# Substitutions in a minibinder against the probable chemoreceptor glutamine deamidase CheD

Target, CheD from Alphaproteobacteria: MSEAVIAPRERMIHVGQGEHHVSDAEGVVMTTILGSCIAACIRDPGLGLGGMNHFLLPEGDGGMNEDEARRYGVNAMEILINSLLRAGARRDRLEAKLFGGGAMFDRLRNIGAENAAFAKRFLSAEGIPVVGGDTGGTLARRIRYRPTTGQAMQRLLTDADPSVFTAERKLATPPPAPSGDLELF

Starting binder: GHMSWEELLDAIEREFLRLGKPEDRARFEDFLLAMRAEARDFDAELEAARERGDPRKARSILRDQEEWKADAHEQAAEKFGVKVPWRPKKY

Predicted complex (target, then binder):
Amino acid sequence: MSEAVIAPRERMIHVGQGEHHVSDAEGVVMTTILGSCIAACIRDPGLGLGGMNHFLLPEGDGGMNEDEARRYGVNAMEILINSLLRAGARRDRLEAKLFGGGAMFDRLRNIGAENAAFAKRFLSAEGIPVVGGDTGGTLARRIRYRPTTGQAMQRLLTDADPSVFTAERKLATPPPAPSGDLELF
Amino acid sequence: GHMSWEELLDAIEREFLRLGKPEDRARFEDFLLAMRAEARDFDAELEAARERGDPRKARSILRDQEEWKADAHEQAAEKFGVKVPWRPKKY
């Protein structure tokens, strides 16, 4: 039996819609696939500690108003940040990369752009610089993120199976327009 | 038993269709797409190693793939309550 020095085994952790994960383990690679959803990848580079979430803002007319949708997005971001802080991160060192927000569905509304704009505004208000990423476009993408280094890799998907985006397709269907003032962004 | 990654993920899908919660379907489909995408990368790496005639690299890729299959199976159980009778192959 030969004995060799082997680098730590990589451990894949999928981060799906509504989920988050944080880690400082060198072998961890966080993965996700995004249509119009956003993944925020946030880390403390001084600690080699990072995390990823994956979320979509719910639309506001199927029984949920704009304030409720904003609170959902704020909650998803706050959970990720608080998980990092509980693991020892310093708020003033956090930096972020953003991915997703593609224009995948209904041309009446660009839900991807709305998600990306929300994420950028949130991070700006929190004083967390966005130091990289790729948002927008018309293609789904697969993301791999190493929380210890902040390295992110993206592959655009030209032949993604539409079935993975069933929830995004359902949410992207325009609701019956209410009579009245509805502002988005 | 011994399963390819395709057989394992297909078995996980069948088990979800039998026992999975309907409200988890969209999340499960997202998970399964992601797992299949990762698995295809292993196939591409293995094919490249075999074309180069590099059996040590090919064995290393097969070992990593088995560990990845264990990661995927564990996450299916943790996230969706779906387990299939399967054990990693030893390389």

Every structure and outcome here was computed, and none was measured in an experiment.

## Round 1: glutamate 29 to tyrosine

Glu29, in the binder's second helix, only grazed the target's Val164 and Thr166. Replacing it with tyrosine was predicted to be highly damaging. The variant could not be placed reliably on the target, and the old side chain's faint contacts did not explain so large a loss.

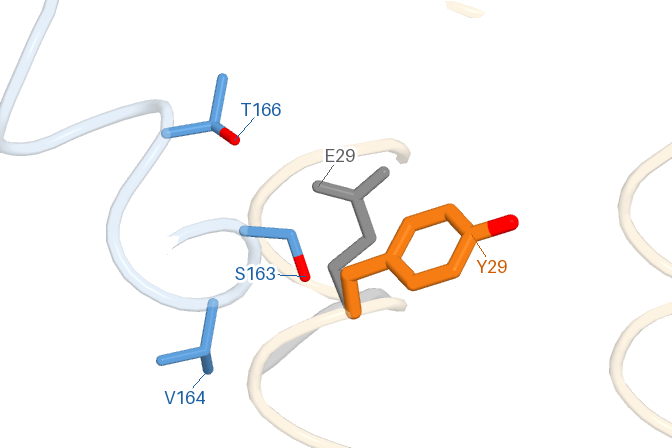
Glutamate 29 to tyrosine near Ser163, Val164 and Thr166, with the old side chain gray, the new one orange and target residues blue. Throughout, dashed lines are the polar contacts of just the one model drawn; the text goes by what most predictions agree on, which may be fewer bonds.

## Round 2: glutamate 29 to histidine

The starting design remained the baseline, and histidine was tried at the same lightly engaged position. The predicted effect was negative. His29 found no lasting partner, while the binder's Leu33 and Ala37 lost their packing against the target's Ile33 and Arg142, respectively. The cost may have come from unsettling the helix further along.

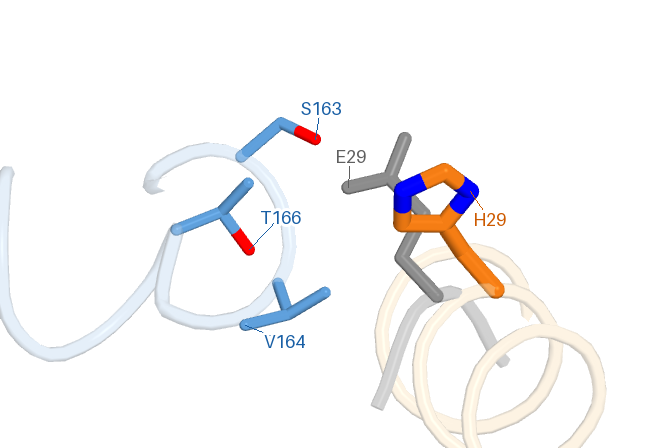
Glutamate 29 to histidine, with the target's Ser163, Val164 and Thr166.

## Round 3: glutamate 29 to leucine

Leucine put an aliphatic group where Glu29 had brushed the target's Val164 and Thr166. This variant was predicted to bind more weakly. Leu29 packed against the target's Phe105, Val164 and Phe165, but the binder shifted. Its Met35 left the target's Met12, and its Glu38 lost the salt bridges to Arg142 and Arg144. Every replacement at position 29 removed a negative charge, so glutamate may have helped to orient the helix despite touching little.

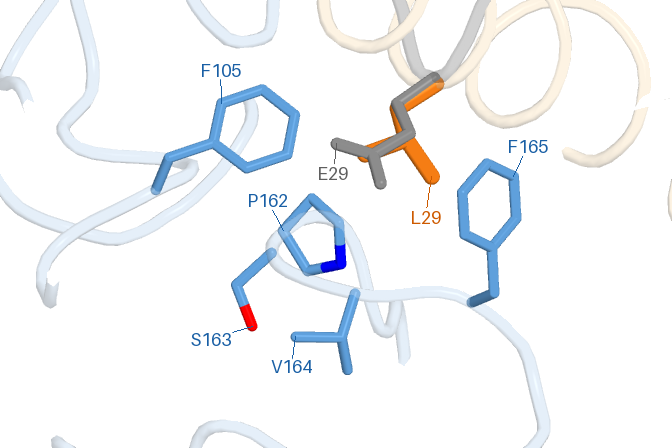
Glutamate 29 to leucine, with the target's Phe105, Pro162, Ser163, Val164 and Phe165.

## Round 4: aspartate 71 to valine

In the binder's third helix, Asp71 formed a salt bridge with the target's Arg9. By the model, valine here made the design less likely to bind. Val71 rested against the target's Arg11 and Met12, and the binder's Trp68 gained contact with Glu10, Val29 and Thr31. The added packing apparently could not replace a carboxylate beside this arginine-bearing stretch.

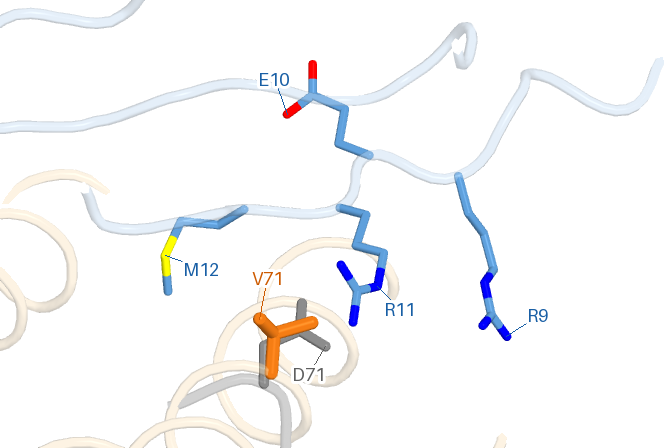
Aspartate 71 to valine, with target residues Arg9 through Met12.

## Round 5: glutamine 75 to lysine

The binder's Gln75, also in the third helix, hydrogen-bonded to the backbone of the target's Met12 and His14. Lysine was predicted to weaken binding sharply, and no dependable arrangement of the complex emerged. An amide can both donate and accept hydrogen bonds along an exposed strand edge. Lysine can only donate, which probably spoiled the match.

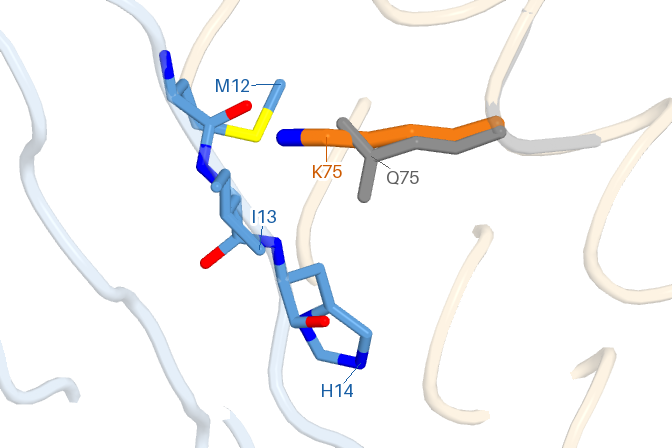
Glutamine 75 to lysine, with the target's Met12, Ile13 and His14.

## Round 6: aspartate 41 to glutamate

Asp41, in the binder's second helix, formed salt bridges with the target's Arg142, Arg144 and Arg155. Glutamate kept the charge and added a methylene group. The predicted effect was strongly negative. Glu41 retained Arg142 and Arg155 but lost Arg144. The binder's Leu33 and Ala34 also came away from the target's Ile33, and its Met35 from Met12. The longer side chain probably displaced the helix.

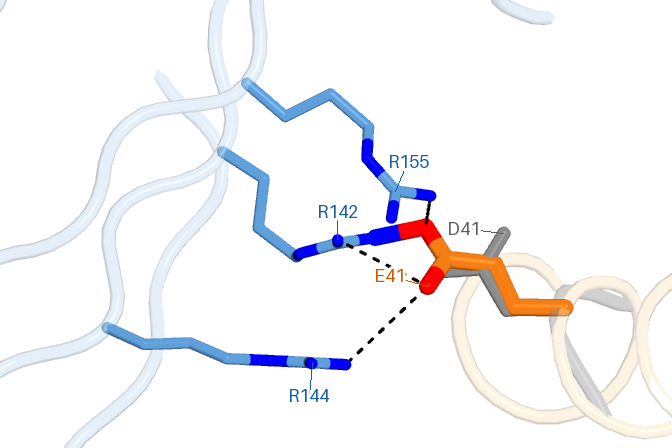
Aspartate 41 to glutamate, with the target's Arg142, Arg144 and Arg155.

## Round 7: lysine 79 to arginine

From the binder's third helix, Lys79 hydrogen-bonded to the backbone of the target's His14, and lay against Glu19 in a salt bridge. With arginine, the design was much less likely to bind, by the model, and its position on the target became uncertain. The charge was unchanged, suggesting that the broad guanidinium group fitted poorly where a compact amine had served.

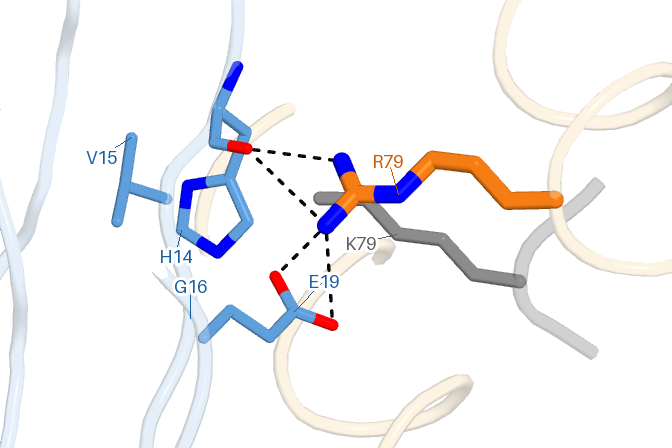
Lysine 79 to arginine, with the target's His14, Val15, Gly16 and Glu19.

## Round 8: glutamate 38 to arginine

Glu38, in the binder's second helix, paired with the target's Arg142 and Arg144. Reversing its charge with arginine was predicted to be severely damaging. The model found no convincing way to seat the binder, probably because repulsion had replaced attraction.

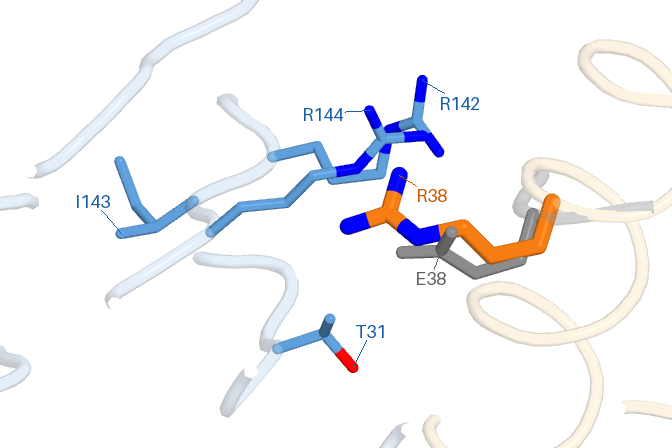
Glutamate 38 to arginine, with the target's Thr31, Arg142, Ile143 and Arg144.

## Round 9: glutamate 38 to lysine

Lysine offered a slimmer cation in place of the glutamate that bridged the target's Arg142 and Arg144. Predicted binding was far weaker than the baseline's. The placement was again unreliable, which pointed to the positive charge more than to the shape of the side chain.

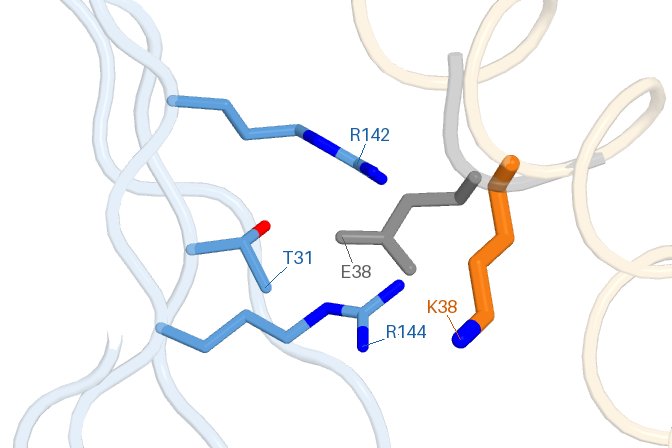
Glutamate 38 to lysine, with the target's Thr31, Arg142 and Arg144.

## Round 10: glutamate 38 to serine

Serine put a small, neutral group in place of Glu38, the partner of the target's Arg142 and Arg144. It was predicted to weaken binding, though less than either cation. Ser38 scarcely reached the arginines, and new packing of the binder's Trp68 on the target's Val29 and Arg144 did not compensate. The series suggested that losing the acid was costly and that a positive charge added a further penalty.

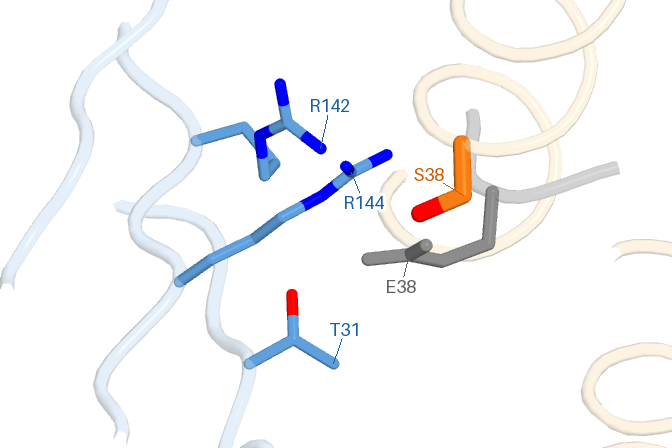
Glutamate 38 to serine, with the target's Thr31, Arg142 and Arg144.

## Round 11: glutamate 67 to arginine

Glu67, in the binder's third helix, lay against the target's Arg9 without a salt bridge. Arginine here was predicted to be highly advantageous, and the variant became the baseline. Arg67 packed against the target's Glu10 and formed a salt bridge with it, while the binder's Trp68 gained Val29, Thr31 and Arg144. Similar tryptophan contacts had appeared in less favorable variants, so the new charge pairing probably mattered in its own right.

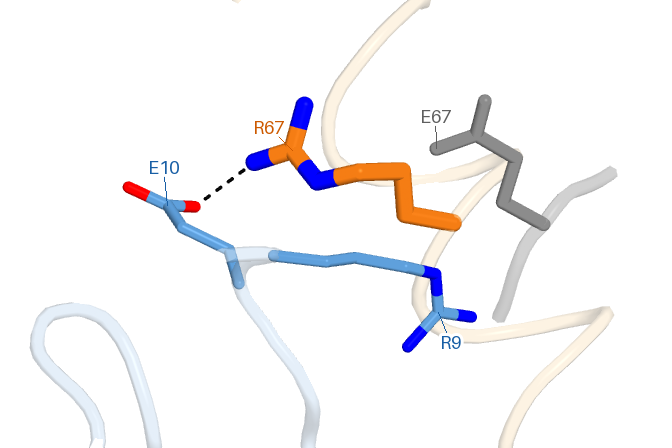
Glutamate 67 to arginine, with the target's Arg9 and Glu10.

## Round 12: aspartate 30 to methionine

On the Arg67 baseline, methionine replaced the second helix's Asp30, which had hydrogen-bonded to the target's His14. The variant was predicted to bind more tightly and was carried forward. Met30 settled against the target's Val164 and Phe165, although the binder's Arg27 lost its salt bridge to Glu19. A flexible nonpolar side chain on this hydrophobic patch seemed to outweigh the lost polar contacts.

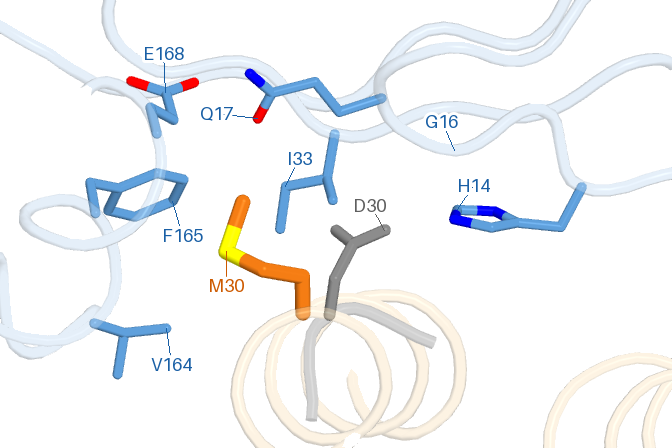
Aspartate 30 to methionine, with the target's His14, Gly16, Gln17, Ile33, Val164, Phe165 and Glu168.

## Round 13: tryptophan 68 to glutamine

In the baseline carrying Met30 and Arg67, the third helix's Trp68 covered the target's Glu10, Met12, Val29, Thr31 and Arg144. Glutamine had a large negative predicted effect. Gln68 kept only Met12, and the binder's Leu33 and Asp41 lost packing on Phe165 and Arg155, respectively. Gains elsewhere, including the restored bridge from the binder's Arg27 to Glu19, apparently could not replace the broad indole surface.

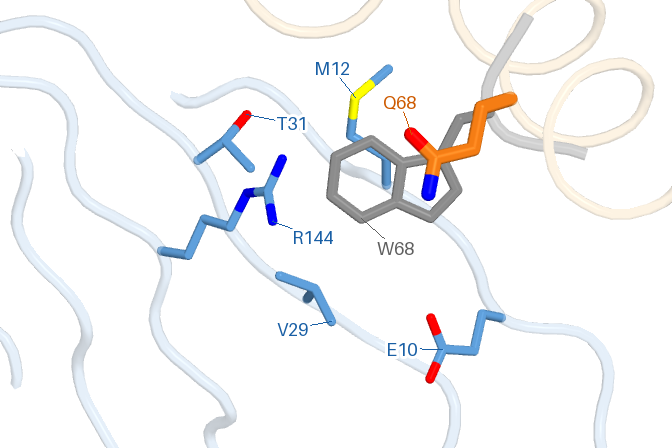
Tryptophan 68 to glutamine, with the target's Glu10, Met12, Val29, Thr31 and Arg144.

## Round 14: leucine 33 to lysine

Leu33, in the second helix of the same baseline, nestled against the target's Ile33, Leu157 and Phe165. Lysine was predicted to weaken binding greatly. Lys33 instead formed a salt bridge with the target's Asp161, hydrogen-bonded to Ser163 and touched Val164. The binder's Trp68 also lost Val29 and Thr31. Although the binder's Arg27 and Asp41 gained salt bridges, polar contacts seemed a poor exchange for the hydrophobic fit.

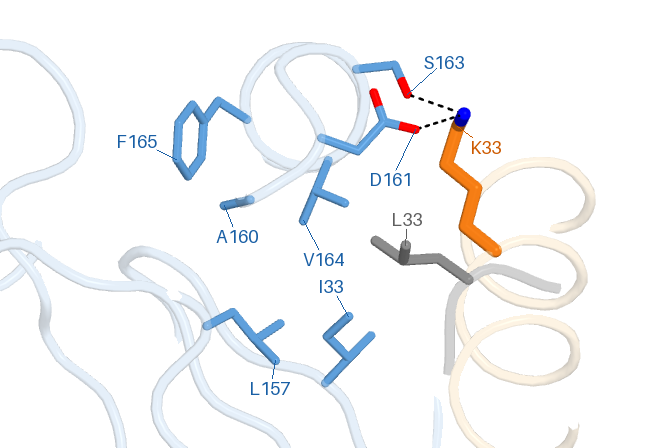
Leucine 33 to lysine, with the target's Ile33, Leu157, Ala160, Asp161, Ser163, Val164 and Phe165.

## Round 15: tryptophan 68 to alanine

Alanine removed the binder's Trp68 ring, which had spanned the target's surface from Glu10 and Met12 to Val29, Thr31 and Arg144. The substitution was predicted to be damaging, though less so than glutamine. Ala68 hardly reached Met12, and the rest of the interface rearranged as it had with glutamine. Both results fitted a need for broad packing, but the contacts did not explain why alanine cost less.

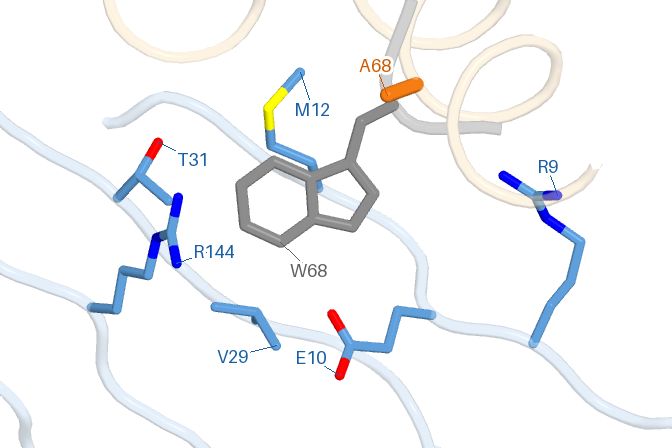
Tryptophan 68 to alanine, with the target's Arg9, Glu10, Met12, Val29, Thr31 and Arg144.

## The final design

The best design combined glutamate 67 to arginine with aspartate 30 to methionine. It was predicted to bind much more tightly than the starting binder, with a confidently modelled interface.

Final binder: GHMSWEELLDAIEREFLRLGKPEDRARFEMFLLAMRAEARDFDAELEAARERGDPRKARSILRDQERWKADAHEQAAEKFGVKVPWRPKKY

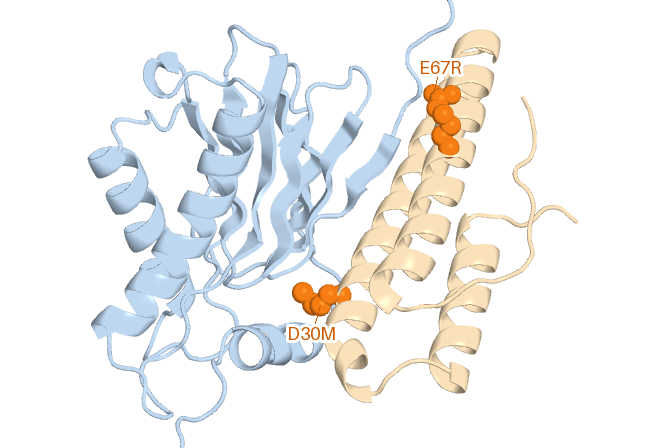
The final complex, with the target pale blue, the binder pale orange and the substituted side chains as orange spheres.

## What this target wants from a binder

On the binder's second helix, the predictions favored acids facing the target's arginine cluster: Glu38 for Arg142 and Arg144, and the short Asp41 for Arg142 and Arg155. They favored nonpolar Met30 and Leu33 against the patch formed by the target's Ile33, Leu157, Val164 and Phe165. Glutamate was also preferred to every alternative tried at position 29.

On the third helix, they favored Arg67 beside the target's Glu10, although the final model showed packing and a backbone hydrogen bond there in place of the salt bridge. The large ring of Trp68 was preferred over the surface around the target's Met12, Val29 and Thr31. Asp71, Gln75 and Lys79 supplied hydrogen bonds to the target's backbone at Met12 and His14, with Lys79 also pairing with Glu19.

The predictions argued against a cation at binder position 33 or 38, a smaller residue at 68, valine at 71 and lysine at 75. Even substitutions that conserved charge were disfavored at 41 and 79, and new contacts were a poor guide when they came at the expense of established ones.